# A nanobody against a DHH family phosphoesterase: design notes

Target, DHH family phosphoesterase from *Citrobacter* (possibly one domain of it): MIYVIGHLNPDSDAICTAMMTARWLTLRGQEAVAFRTGEANRETQFIFAQAGLPIPERLSVPLTDRDVWLVDFTEPVQGPDSLAQSNVVGIIDHHRLGGLITRLPPEVWVKPVGSSATLLWQLMTDAIRKQLSPAEATLLLG

Starting design, a nanobody numbered sequentially along the chain shown: DVQLQASGGGSVQAGGSLRLSCVASQNIFSSYLSGWYRQVPGSQRERVALIYYMYTYYAGSVEGRFTISRDNAKNSIYLQMNNLKPEDSAVYYCRATSPDSYWGQGTQVTVSS

The predicted pose of the binder on its target:
């Protein structure tokens, strides 16, 4: 099970990218769930309401020894305290790299694009993109 | 302290249908990854079908024949298995993540030719 999270005090990019990364990983044959690490702001609530999609549950357990995929950040201080005891297996971000140290080589996608959601869309194969609804595409492109 | 109970297994001839049920002691299926797995003795447990919010996922070997569904009012997920084949014979397990994983006791499905 892969736990997909964005940074603390999450913006819409962090929450949207977390949800759609969990979707993408599961379509690839892995098992992934998304969590938010803080309250969803009004912009995020609007985006998910317009898409007709539920906002992910708030993370309620420590990440200690869990497989984690990070979205929209790589600096450890931007994540939960327990992130330091986790197993980071992947990263999708569009910011400068932080001081993250991993147990094993993760899958890392970092590009200087406008959002992490845009990067996720660019990473998807045509076969995966065809499985997305218009609402899901709007989350990634909006 | 989440408990899952799987039921609905049995013996059926090839081409037949069965409906599996998994009842949770709490409301855990609405927001978390849940699903059905199966195991033949001597093999690893394999994924059959998953549900996560409105998303459903199927193993290629069962796509088009099996349907996962959820009833949040009954704290339940289901697996409708149509056009059953002998290779579908296995012990079927339900699983829920909240956010830790919980496993139901298995239910045997036996498909005879």
């Amino acid at each position: 099970m892969i736990y997909v999270i964005g940074h603390l005090n999450p913006d819409s990019d962090a929450i949207c990218t977390a949800m759609m990364t969990a979707r993408w990983l599961t379509l690839r044959g892995q098992e992934a769930v998304a969590f938010r690490t803080g309250e969803a702001n009004r912009e995020t609530q609007f985006i998910f309401a317009q898409a007709g999609l539920p906002i992910p549950e708030r993370l309620s357990v420590p990440l200690t020894d869990r497989d984690v995929w990070l979205v929209d950040f790589t600096e450890p201080v931007q994540g939960p305290d327990s992130l330091a005891q986790s197993n980071v297996v992947g990263i999708i971000d569009h910011h400068r790299l932080g001081g993250l140290i991993t147990r094993l080589p993760p899958e890392v996608w970092v590009k200087p694009v406008g959002s992490s959601a845009t990067l996720l869309w660019q990473l998807m194969t045509d076969a995966i993109r065809k499985q997305l609804s218009p609402a899901e595409a709007t989350l990634l492109l909006g | 302290d989440v408990q899952l109970q799987a039921s609905g297994g049995g013996s059926v001839q090839a081409g037949g249908s069965l409906r599996l049920s998994c009842v949770a002691s709490q409301n855990i299926f609405s927001s978390y990854l849940s699903g059905w797995y199966r195991q033949v003795p001597g093999s690893q447990r394999e994924r059959v079908a998953l549900i996560y919010y409105m998303y459903t996922y199927y193993a290629g070997s069962v796509e088009g024949r099996f349907t996962i569904s959820r009833d949040n009012a009954k704290n339940s997920i289901y697996l409708q298995m149509n056009n059953l084949k002998p290779e579908d014979s296995a012990v079927y397990y339900c699983r829920a993540t909240s956010p830790d994983s919980y496993w139901g006791q298995g239910t045997q499905v036996t498909v005879s030719s």

The structures and binding outcomes in these notes all came from a structure prediction model; none was measured, and whether any of these designs really binds is unknown.

## CDR2 on the target's helices

Step 1 was Y55->W/Y57->F, both in CDR2. With these changes applied, binding was predicted to go down sharply, so the working design stayed as it was. Y55 had packed against the target's R23 and E136, with a hydrogen bond to E136, while Y57 had hydrogen-bonded to R23 and packed on R23, T26 and L27. In the variant the whole pose shifted: W55 lay against S133 and P134, and F57 was left only grazing Q50. Phenylalanine has no hydroxyl, which probably explains the missing bond to R23, but the two changes cannot be judged separately.

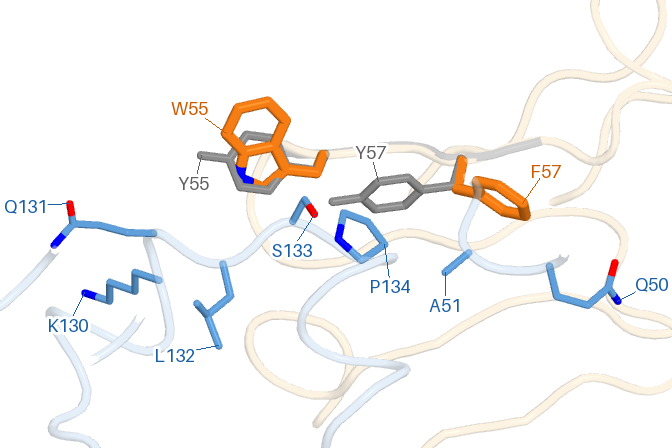
Close-up of Y55->W/Y57->F, old side chains gray and new ones orange, with the earlier binder laid onto the new pose and target residues including Q50, S133 and P134 in blue. Each close-up shows one of several predicted models, with close polar atoms joined by dashes; only those that persist from model to model count as bonds in the text.

Step 2 was Y32->G/Y55->F, in CDR1 and CDR2. The binder carrying them was predicted to bind the target more tightly, and both changes were kept. Y32 had packed on the target's F35 and E57; G32 made no lasting contact. F55 gave up the hydrogen bond to E136 but still packed on R23 and E136, and added M19. The less polar ring may suit M19 better, though the gain belongs to the pair.

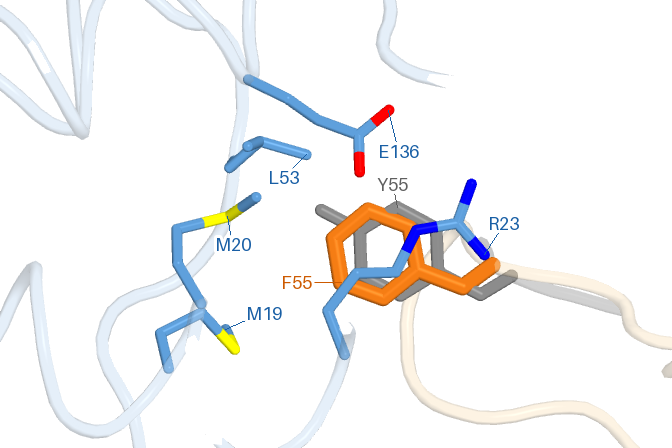
Close-up of Y55->F, with the target's M19, M20, R23, L53 and E136.

Step 3 was F55->L/T56->S, neighbors in CDR2. For this variant the predicted affinity declined steeply, and the working design was unchanged. F55 had been packing on the target's M19, R23 and E136, whereas T56 only brushed R23. The model no longer placed the variant with confidence, so there are no new contacts to compare. Leucine is greasy but not aromatic, and losing the ring is the likelier cause, since T56 had little contact to lose.

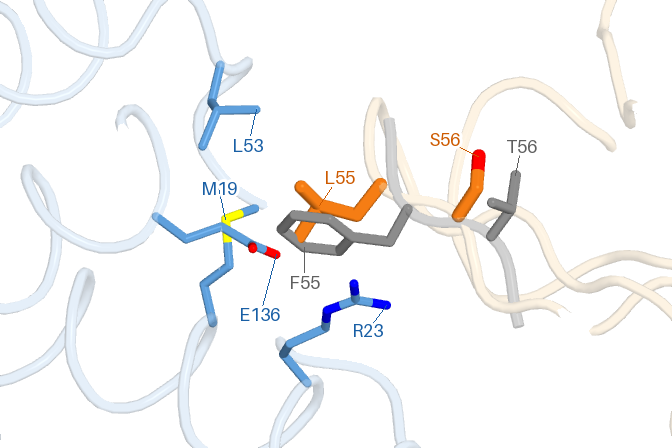
Close-up of F55->L/T56->S, with the target's M19, R23, L53 and E136.

## CDR2 and CDR3 on the loops around L53 and R66

Step 4 was M54->V/P99->Q, in CDR2 and CDR3. With both in place, binding was predicted to stay flat, and neither was carried forward. V54 packed on the target's L53 just as M54 had. Q99 kept P99's backbone hydrogen bond to Y3 and its packing on F35 and V61, and its side chain added hydrogen bonds to S60 and to the backbone of R58 and S60. Elsewhere, Y53 lost its bond to the backbone of E57, and F55 lost M19. The new polar contacts were perhaps offset by those losses.

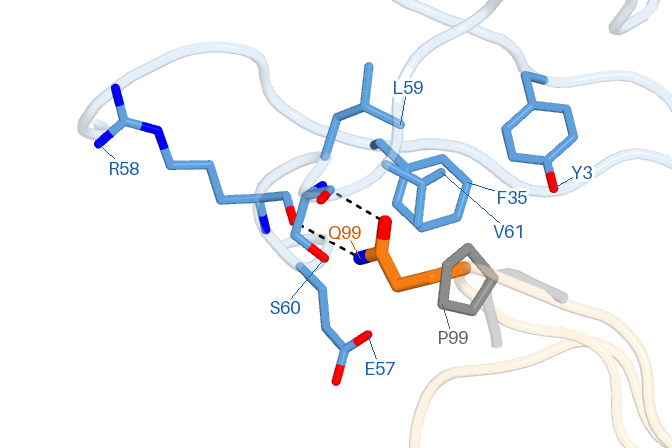
Close-up of P99->Q, with the target's Y3, F35, E57, R58, L59, S60 and V61.

Step 5 was M54->T/S98->H, again in CDR2 and CDR3. The modified binder was predicted to hold the target more tightly, and both changes joined the working design. T54 still packed on the target's L53. S98 had only skimmed E57; H98 packed on it and hydrogen-bonded to it. Histidine's polar ring is a reasonable partner for an acidic residue, which may have helped, but M54->T was not tested apart from it.

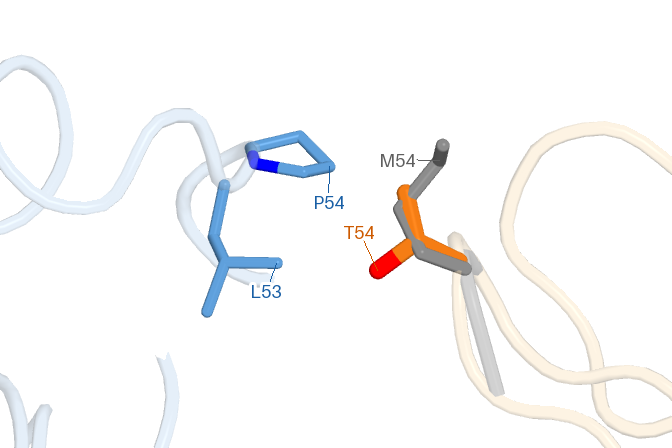
Close-up of M54->T, with the target's L53 and P54.

Step 6 was T54->G/D100->E, in the same two loops. The variant's predicted affinity fell heavily, and the working design stood. T54 had packed on the target's L53, and D100 had formed a salt bridge with R66. No trustworthy pose came out for the variant. Glutamate keeps the negative charge but is longer, and glycine has no side chain to set against L53; either could have done the damage.

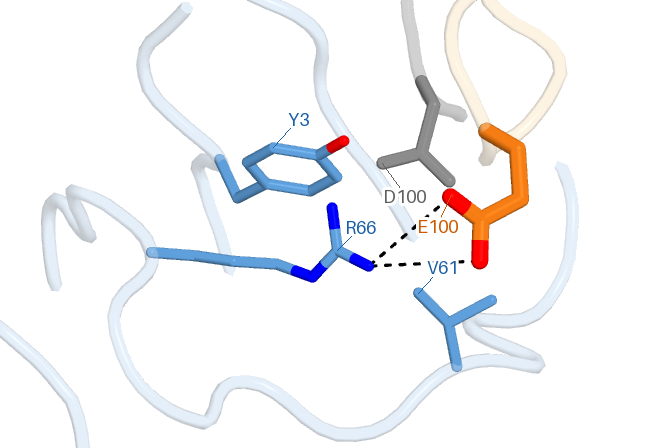
Close-up of D100->E, with the target's Y3, V61 and R66.

## The binder's center, from P54 to E31

Step 7 was L50->Y/Y53->P, both in CDR2. With these applied, binding was predicted to drop a long way, and the working design was retained. L50 had made only slight contact with the target's T26 and E31, and Y50 packed on E31. Y53 had packed on M19, P54 and P56 and hydrogen-bonded to the backbone of E57; P53 merely touched P54. Proline has neither the aromatic ring nor the hydroxyl, so this loss is the more plausible cause. S31 also lost its hydrogen bond to E57.

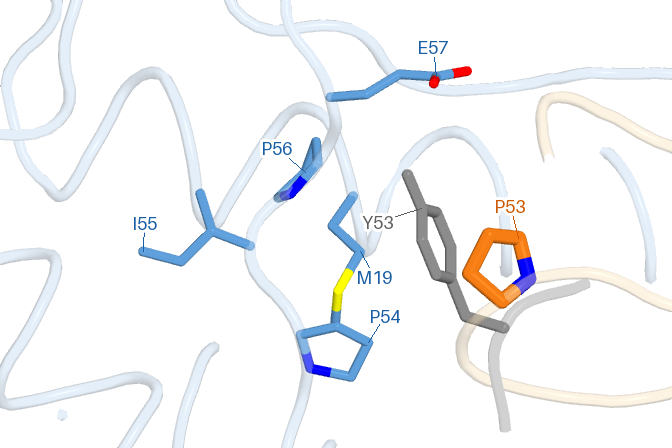
Close-up of Y53->P, with the target's M19, P54, I55, P56 and E57.

Step 8 was L33->M/R95->G, in CDR1 and CDR3. The altered binder was predicted to bind more loosely, and the changes were dropped. L33 had packed on the target's M1 and E31; M33 packed on M1 and T26. R95 had made a salt bridge with E31, and G95 had no steady contact. Removing a positive charge that faced an acidic residue probably hurt, although L33->M may have contributed.

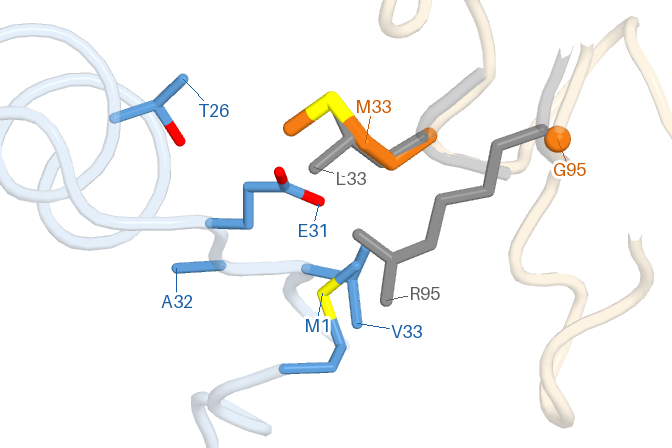
Close-up of L33->M/R95->G, with the target's M1, T26, E31, A32 and V33.

## The margins of CDR2 and CDR3

Step 9 was T56->K/T97->A, in CDR2 and CDR3. For this pair the predicted affinity held steady, and the working design was left alone. K56, like T56, scarcely met the target's R23. T97 had packed on M1, and A97 only grazed it. P99 picked up packing on Y3, while R47 lost its bond to the backbone of G29. Threonine is small to begin with, so trimming it probably cost little.

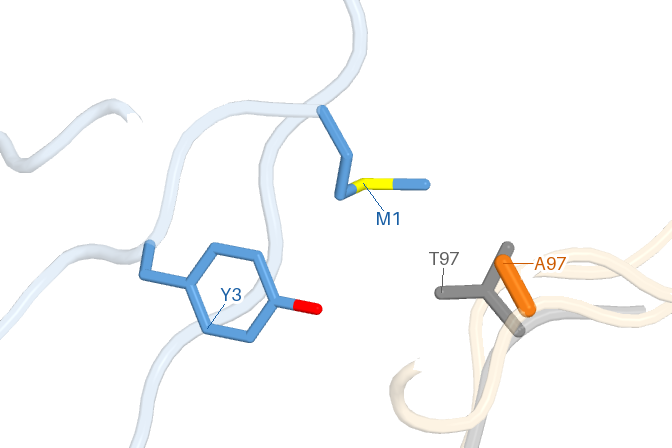
Close-up of T97->A, with the target's M1 and Y3.

Step 10 was T97->A/S101->P, both in CDR3. With them in place, binding was predicted to stay level, and they were not kept. A97 again made only faint contact with the target's M1, and the slight touch of S101 on M1 disappeared with P101. P99 gained packing on Y3, while Y57 lost its hydrogen bond to R23. Neither altered side chain had much contact to lose, which fits the flat result.

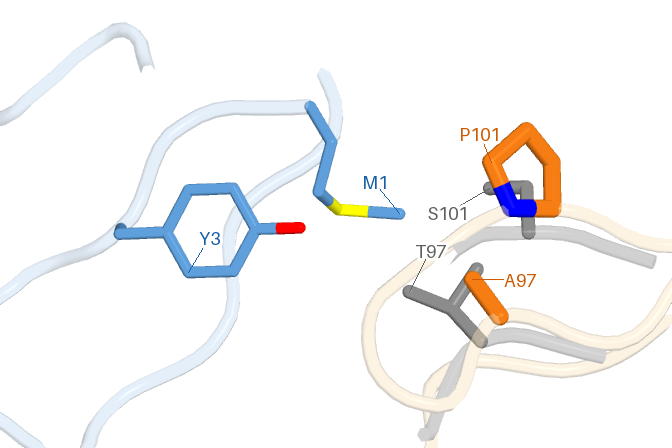
Close-up of T97->A/S101->P, with the target's M1 and Y3.

Step 11 was F55->W/T97->V, in CDR2 and CDR3. The binder was predicted to hold the target as before, and the working design did not change. W55 kept packing on the target's M19, R23 and E136, added M20 and a hydrogen bond to E136, and lost L53. V97 packed on M1 as T97 had. Another aromatic side chain apparently served at 55, while R47 lost its bond to the backbone of T26.

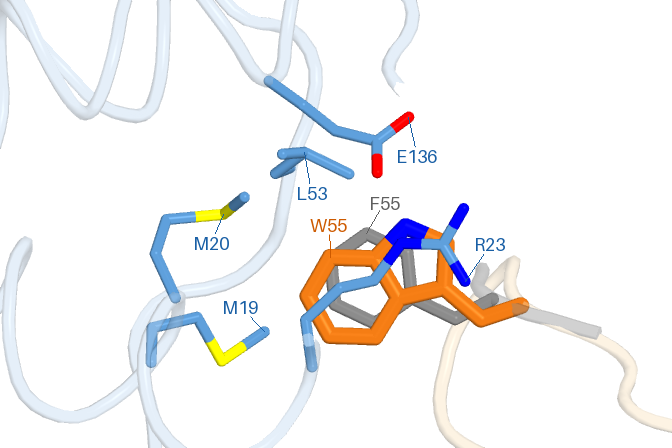
Close-up of F55->W, with the target's M19, M20, R23, L53 and E136.

Step 12 was T56->K alone, in CDR2. The predicted affinity was essentially unchanged, and the change was not carried forward. Both T56 and K56 barely reached the target's R23. Lysine and arginine are both positively charged, so no attraction would be expected there.

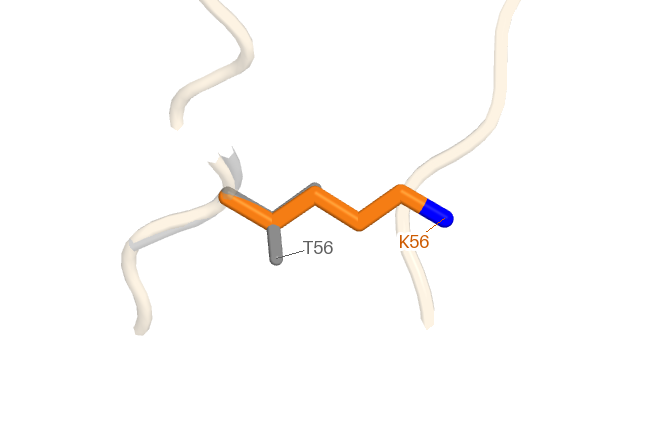
Close-up of T56->K, where no target residue is close enough to be drawn.

Step 13 was T97->V/S101->W, both in CDR3. With these applied, binding was predicted to go down by a wide margin, and the working design remained. The contacts do not explain it: V97 still packed on the target's M1, and S101, which had hardly touched M1, became a tryptophan with no steady contact. Because T97->V had been tolerated in step 11, the bulky W101 is the likelier culprit, but it was never tried alone.

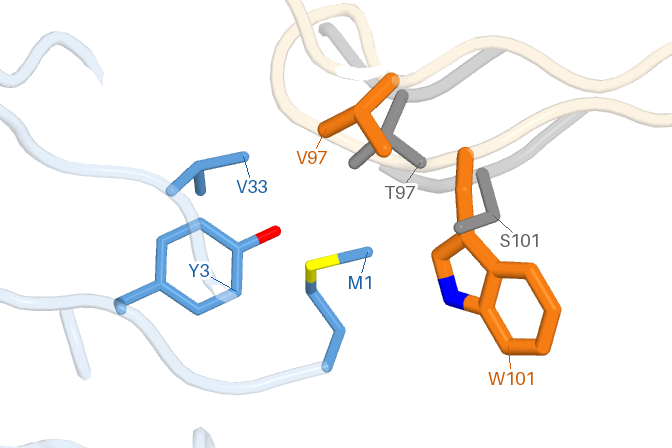
Close-up of T97->V/S101->W, with the target's M1, Y3 and V33.

## CDR2 along the strand at V33

Step 14 was Y52->V alone, in CDR2. The binder was predicted to grip the target more tightly, and the change was kept. V52 still packed on the target's V33 but lost Y52's hydrogen bond to the backbone of A34. Y53 took up that bond and also packed on V33, while T54 gained P54. The smaller valine may have made room for Y53. The gain came despite L33 losing M1 and R47 losing its bond to the backbone of G29.

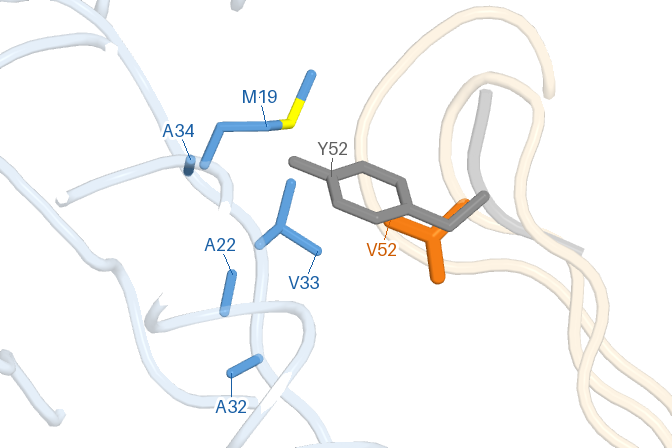
Close-up of Y52->V, with the target's M19, A22, A32, V33 and A34.

Step 15 was V52->I/F55->M, both in CDR2. The predicted affinity dropped severely, and the working design was kept. V52 had packed on the target's V33, and F55 on M19, R23, L53 and E136. The variant had no reliable pose. Methionine, like leucine in step 3, lacks an aromatic ring, which may be the reason, but the part played by I52 is unknown.

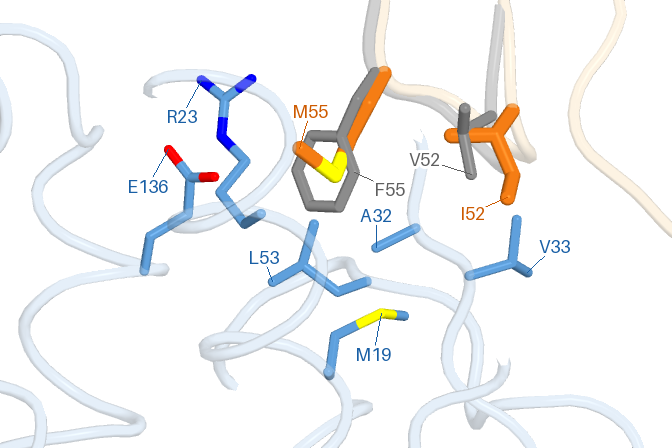
Close-up of V52->I/F55->M, with the variant laid onto the earlier design's pose and the target's M19, R23, A32, V33, L53 and E136.

## CDR1 and CDR3 between E57 and R66

Step 16 was S31->F/P99->L, in CDR1 and CDR3. With both applied, binding was predicted to go down, and neither was kept. S31 had hydrogen-bonded to the target's E57; F31 could only pack on it, having no polar group in its side chain. L99 kept P99's backbone hydrogen bond to R66 and added packing on V61. H98, which had been packing on and hydrogen-bonding to Y3, bonded to E57 instead. The lost polar contacts may account for the decline.

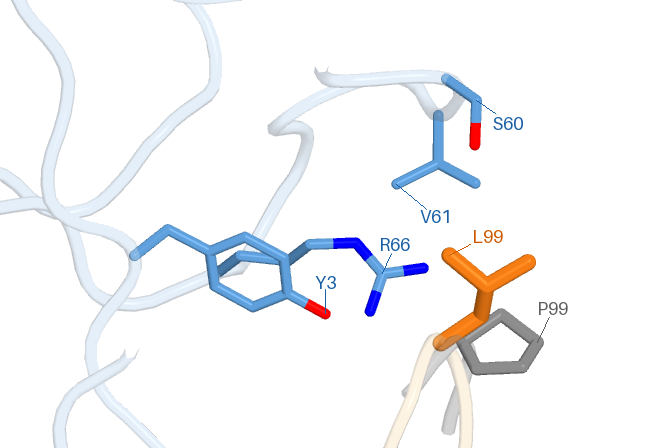
Close-up of P99->L, with the target's Y3, S60, V61 and R66.

Step 17 was P99->N/S101->P, both in CDR3. This binder was predicted to bind more loosely, and the working design stayed put. N99 kept the backbone hydrogen bond to the target's R66 and added packing on V61; residue 101 had no steady contact before or after. The losses were elsewhere: S31's hydrogen bond to E57 and H98's contacts with Y3. Swapping rigid proline for asparagine may have disturbed the loop, but the pair was not separated.

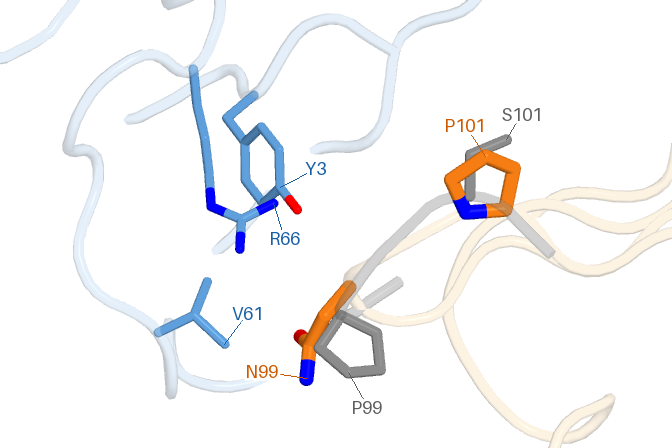
Close-up of P99->N/S101->P, with the target's Y3, V61 and R66.

## The resulting design

The best design was the one reached at step 14. It carries Y32->G, Y52->V, M54->T, Y55->F and S98->H, and was predicted to bind far better than the start.

Best design: DVQLQASGGGSVQAGGSLRLSCVASQNIFSSGLSGWYRQVPGSQRERVALIVYTFTYYAGSVEGRFTISRDNAKNSIYLQMNNLKPEDSAVYYCRATHPDSYWGQGTQVTVSS

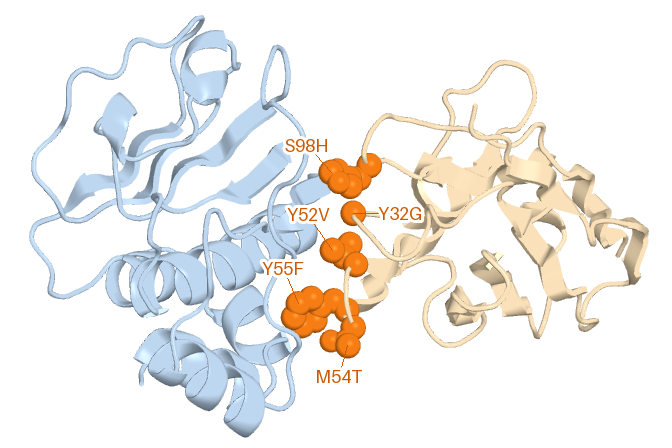
The whole complex, target pale blue and binder pale orange, with the side chains that differ from the start shown as orange spheres.

## What this target wants from a binder

The predictions favor an aromatic side chain at binder position 55, set among the target's M19, R23, L53 and E136. Phenylalanine and tryptophan both served in that setting, while the variants with leucine or methionine failed badly, each alongside another change. Step 1 is a caution that tryptophan came with a poor result in a different background.

Position 52 favors a small hydrophobic residue against V33; valine over tyrosine is the clearest lesson, because it was tested alone. Tyrosine at 53 appears valuable for its packing on M19 and the prolines and its bonds to the target's backbone, and proline there is best avoided.

Charge should be matched: a positive residue at 95 for E31, and aspartate at 100 for R66. Both lessons come from paired changes. At 54, threonine worked and glycine is suspect. Histidine at 98 looks useful beside E57 or Y3, and a small polar serine at 31 suits E57.

Proline at 99 is a sensible default, since leucine and asparagine came with weaker predictions, though glutamine was neutral in an earlier background. Positions 56 and 97 tolerated change and offer little to gain. At 101, a bulky tryptophan is best avoided.